A lysine with a second lysine right beside it marks one edge of this helical site on small ribosomal subunit protein bS20 from Lysinibacillus sphaericus. The binder was a nanobody, numbered here sequentially along its chain. Every structure and outcome below was computed, and nothing was measured in a laboratory.

Target sequence: MPNIKSAIKRVKVNEKANIANSQAKSAMRTTVKKAENAVAENAENKQELLQAAFKSLDKAASKGLIHKNAAARKKSRLAKKA

Starting nanobody: EVQLVESGGGVVQPGRSLRLSCAASGFTSKYYIDHWVRQAPGKGLEWIGNIDDDGSAEYNPSLKSLVTISRDDSTNTLYLQMNSLRAEDTAIYYCARIDIIISSDDVEYKNYWGKGTLVTVSS

At the start, the binder's CDR2 loop faced those lysines, Lys33 and Lys34, along with target Arg29. CDR1 and CDR3 covered target Ala27 and Thr30, CDR3 also followed the helix from Glu48 to Lys59, and the framework rested on target Ile19. Each round mutated the best nanobody so far, called the reference, and was compared with it.

Round 1 put asparagine in place of both Asp54, which formed a salt bridge with target Lys34, and Ser56, which hydrogen-bonded to target Lys33. Computed binding went down. No reliable complex emerged, though removing a negative charge beside two lysines is a plausible cause.

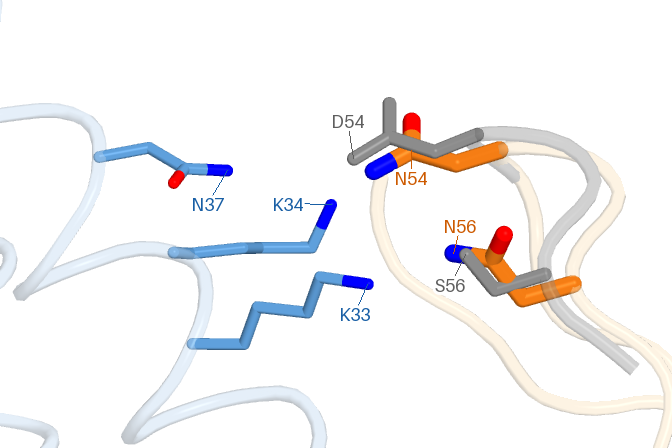
Asparagines in place of Asp54 and Ser56 near target Lys33, Lys34 and Asn37, with old side chains gray, new ones orange and target residues blue. Here and below, any dashes link polar atoms that lie close in one sampled model; the text counts only contacts that most of the models share.

Round 2 tried lysine in place of Ser103, which only grazed target Glu48. The variant was predicted to bind worse. The lysine found no lasting partner, and although contacts appeared elsewhere, binder Ile100 left target Thr30, suggesting that CDR3 had shifted.

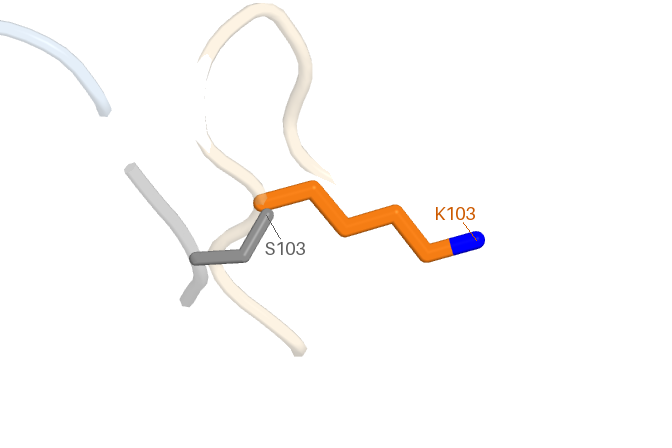
Lysine in place of Ser103, with no target residue near enough to draw.

Round 3 combined aspartate in place of Ser56, the hydrogen-bond partner of target Lys33, with glycine in place of Asp105, which brushed target Lys55. Computed binding went up, and both mutations entered the reference. Asp56 formed a salt bridge with Lys33, while Gly105 made a backbone-to-backbone hydrogen bond with target Ala52. Either the added charge or a closer approach allowed by glycine could explain the gain.

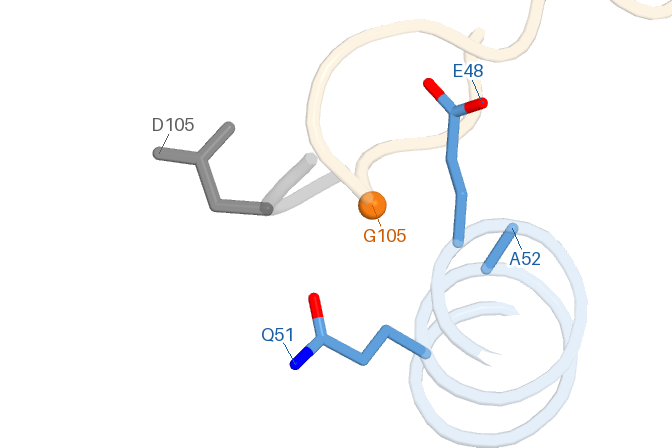
Glycine in place of Asp105 near target Glu48, Gln51 and Ala52, with the old binder overlaid on the new pose.

Round 4 introduced valine in place of Ile33, serine in place of Asp54 and glutamate in place of Ser103. On the target, the old residues had respectively rested against Ser26 and Ala27, paired with Lys33 and Lys34, and skimmed Glu48. The set was expected to enhance affinity greatly and became the reference. Val33 lay against target Ser26 and Thr30, Ser54 hydrogen-bonded to Lys34, and Glu103 still hardly reached Glu48. The smaller valine may have fitted the helix better, but no mutation was tested alone.

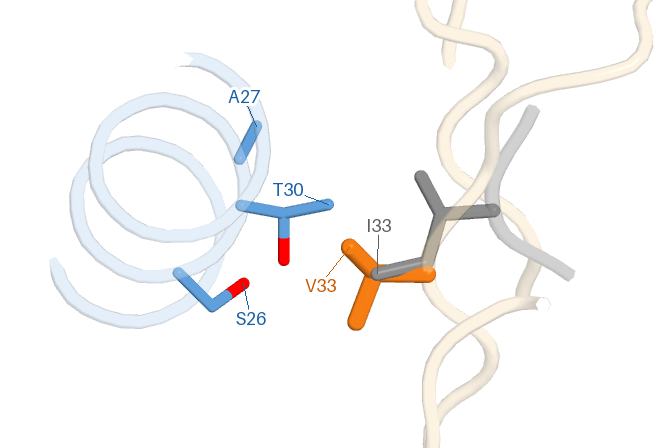
Valine in place of Ile33 near target Ser26, Ala27 and Thr30.

Round 5 put arginine in place of Asp53 and tyrosine in place of Ser54, both partners of target Lys34, plus glutamate in place of Asp106, then salt-bridged to target Lys55. Computed binding fell sharply. The complex could not be placed with confidence; arginine probably turned attraction to Lys34 into repulsion, and tyrosine may have added crowding.

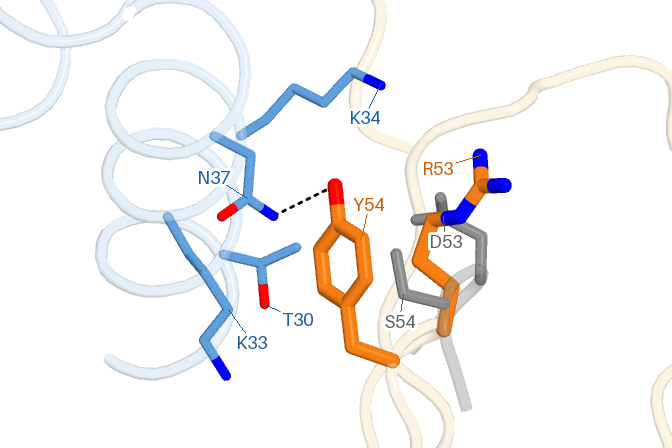
Arginine in place of Asp53 and tyrosine in place of Ser54 near target Thr30, Lys33, Lys34 and Asn37.

Round 6 tested leucine in place of Asp56, which paired with target Lys33. This was expected to reduce affinity slightly. Leucine leaned against that lysine, and binder Ser54 lost its hydrogen bond to target Lys34. Nonpolar contact with the lysine's long carbon chain may have partly offset the missing salt bridge.

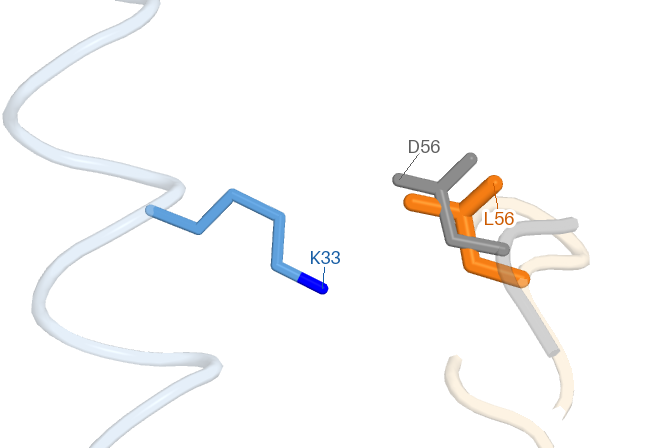
Leucine in place of Asp56 beside target Lys33.

Round 7 brought aspartate in place of Tyr31, which lay against target Lys34 and Leu49, and glutamine in place of Asp106, the charged partner of target Lys55. Computed binding held about level, so the reference stayed. Asp31 gave up Leu49 but formed a salt bridge with Lys34, and Gln106 hydrogen-bonded to Lys55. Gains and losses apparently balanced.

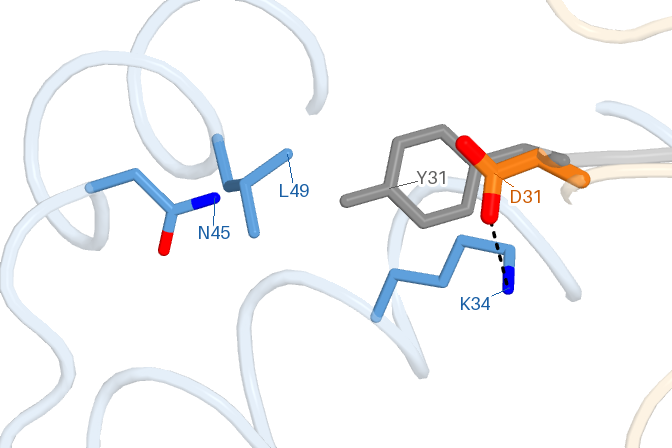
Aspartate in place of Tyr31 near target Lys34, Asn45 and Leu49.

Round 8 again used aspartate in place of Tyr31, now with threonine in place of Ile98, which touched target Gln23 and Ala27, and alanine in place of Lys110, which had no stable target contact. The design was predicted to bind far worse and gave no trustworthy pose. Since Asp31 had been tolerated earlier, suspicion fell on the polar threonine or on a lost structural role of Lys110.

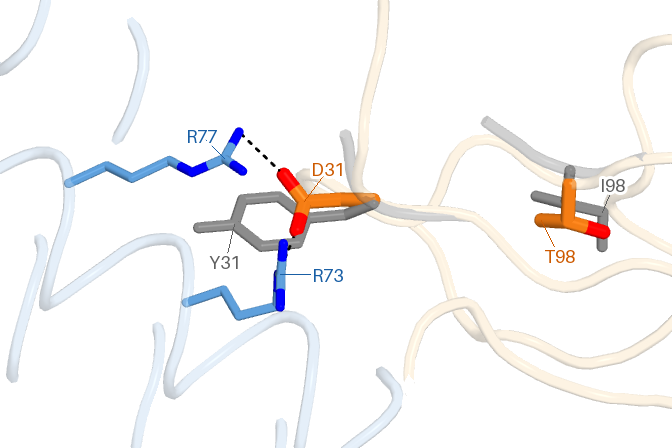
Aspartate in place of Tyr31 and threonine in place of Ile98, with target Arg73 and Arg77 and the old binder overlaid on the new pose.

Round 9 put isoleucine in place of Val33, leucine in place of Ile98 and serine in place of Glu103. On the target, Val33 had touched Ser26 and Thr30, Ile98 had touched Gln23 and Ala27, and Glu103 had grazed Glu48. Computed binding dropped steeply. Ile33 added target Ala27, Leu98 lost Gln23, and Ser103 remained peripheral, while binder His35 and Tyr109 lost hydrogen bonds to target Ser26 and Thr31, respectively. Altered bulk at the center may have displaced these neighbors.

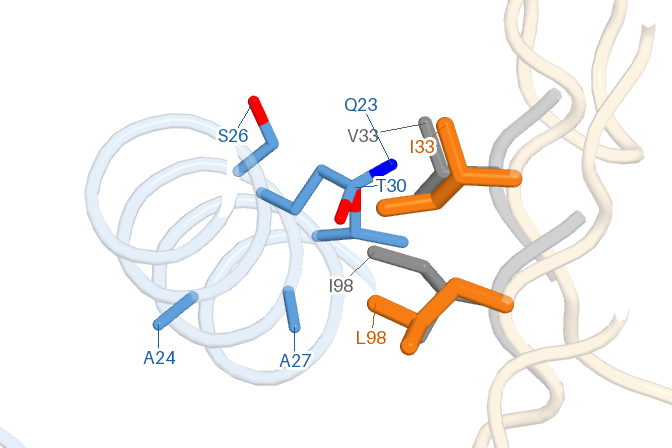
Isoleucine in place of Val33 and leucine in place of Ile98 near target Gln23, Ala24, Ser26, Ala27 and Thr30.

Round 10 tried tryptophan in place of Tyr31, which contacted target Lys34 and Leu49, and lysine in place of Val33, which contacted target Ser26 and Thr30. The pair was expected to reduce affinity severely. Tryptophan kept the tyrosine's partners. The new lysine hydrogen-bonded to Ser26 and Thr30 but sat near target Arg29, where repulsion probably outweighed those bonds.

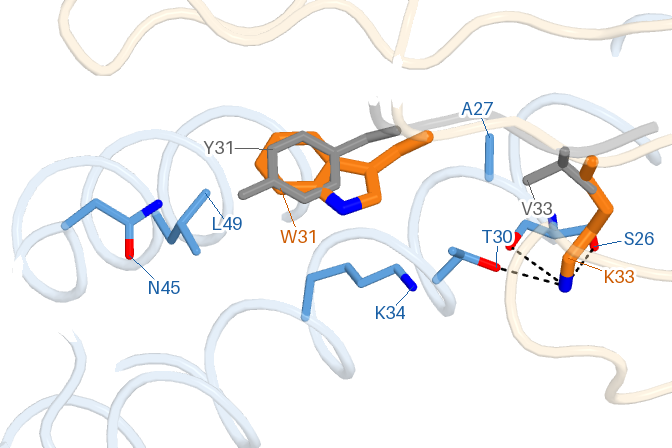
Tryptophan in place of Tyr31 and lysine in place of Val33 near target Ser26, Thr30, Lys34 and Leu49.

Round 11 put lysine in place of Ser104, which had a backbone hydrogen bond with target Glu48. Predicted affinity was essentially unchanged, and the mutation was not kept. The bond survived, as one would expect if it did not depend on the binder's side chain.

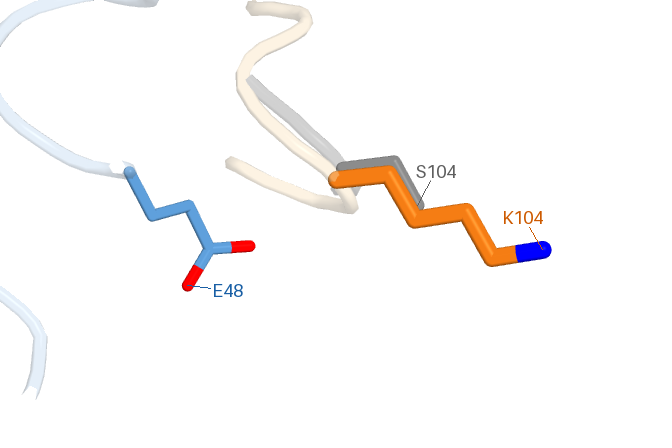
Lysine in place of Ser104 beside target Glu48.

Round 12 tested valine in place of Ile100, which nestled against target Ala27 and Thr30. Computed binding declined. Valine scarcely reached those residues or target Thr31, suggesting that isoleucine's extra carbon was needed to span the gap.

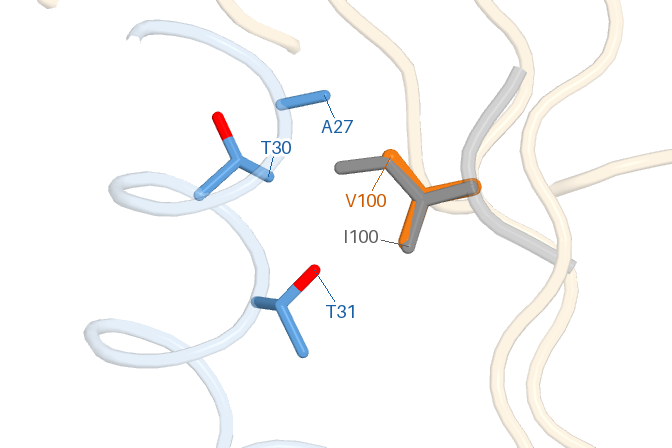
Valine in place of Ile100 near target Ala27, Thr30 and Thr31.

Round 13 introduced valine in place of Tyr109, which covered target Ala27 and hydrogen-bonded to target Thr31 and Ser56. This nanobody was predicted to bind worse. Valine kept only the Ala27 contact, so tyrosine's reach and hydroxyl group likely mattered.

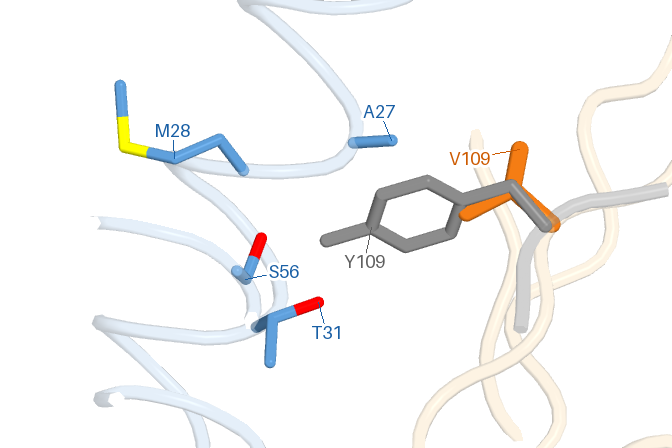
Valine in place of Tyr109 near target Ala27, Met28, Thr31 and Ser56.

Round 14 tried valine in place of Ile98, which sat against target Gln23 and Ala27. Computed binding rose slightly, making this the reference. Val98 retained Gln23 alone, and binder Val37 met target Ile19. That framework contact had also appeared in unsuccessful variants, so the contacts did not clearly explain the gain.

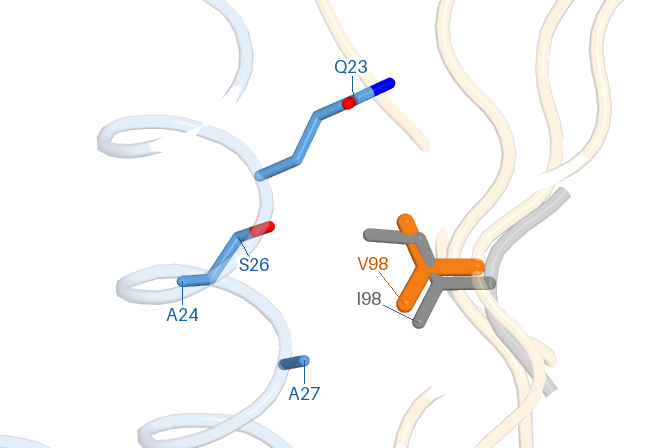
Valine in place of Ile98 near target Gln23, Ala24, Ser26 and Ala27.

Round 15 combined glutamate in place of Asp34, glycine in place of Ser104 and serine in place of Lys110. Of these binder residues, only Ser104 had steadily engaged the target, through its backbone bond with Glu48. Predicted binding was far weaker, with no dependable pose. The mutations may have disturbed loop shape, though their effects could not be separated.

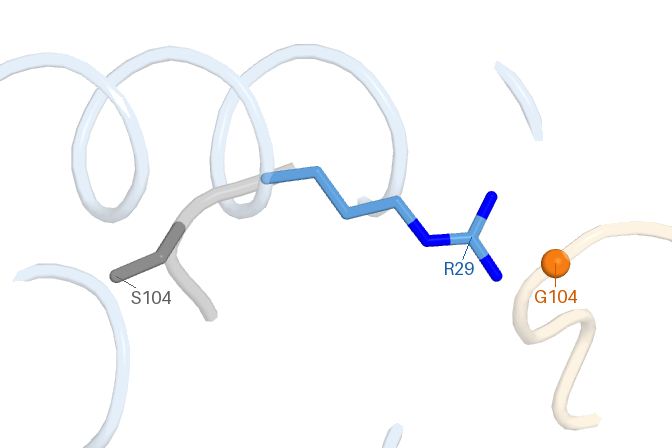
Glycine in place of Ser104, with target Arg29 and the old binder overlaid on the new pose.

Round 16 put asparagine in place of Val107, which fitted against target Ala52, Lys55 and Ser56 and had a backbone hydrogen bond with Lys59. The mutation was expected to reduce affinity. Asparagine kept that bond and added one to the Ala52 backbone, but the packing disappeared, as did binder Asp106's salt bridge to Lys55. This patch seemed to prefer a nonpolar side chain.

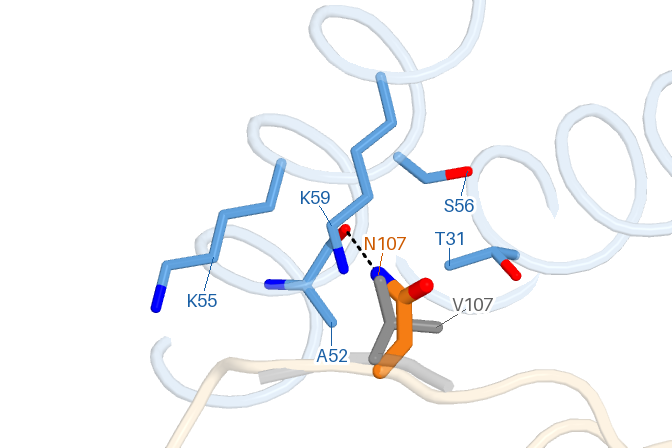
Asparagine in place of Val107 near target Thr31, Ala52, Lys55, Ser56 and Lys59.

The best design came from round 14 and carried Val33, Ser54, Asp56, Val98, Glu103 and Gly105. Its interface was modelled confidently, and it was predicted to bind far better than the starting nanobody.

Final nanobody: EVQLVESGGGVVQPGRSLRLSCAASGFTSKYYVDHWVRQAPGKGLEWIGNIDDSGDAEYNPSLKSLVTISRDDSTNTLYLQMNSLRAEDTAIYYCARVDIIIESGDVEYKNYWGKGTLVTVSS

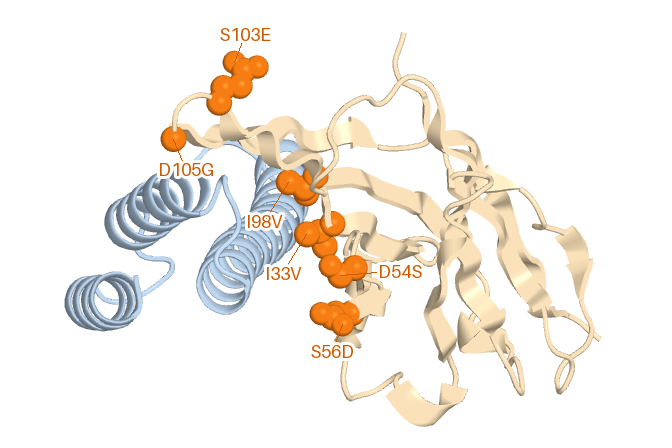
The final complex, with the target pale blue, the binder pale orange and side chains that differ from the start as orange spheres.

Overall, the predictions favored an acidic CDR2, with Asp52 and Asp56 on target Lys33, Asp53 and a small polar Ser54 on target Lys34, and Glu58 on target Arg29. At the binder's center they favored carefully sized nonpolar residues: valine at 33, 98 and 107, but the longer isoleucine at 100. Tyr109 supplied both packing and hydrogen bonds, Gly105 bonded to the target backbone, and the framework's Val37, Leu45, Trp47 and Trp113 covered target Ile19.

The predictions argued against positive charge at binder position 103, and probably at 33 and 53, against a polar side chain at 107, and against shortening 100 or 109. They also suggested caution with binder Asp34 and Lys110, which made no steady target contact, yet were changed only in combinations predicted to bind far worse.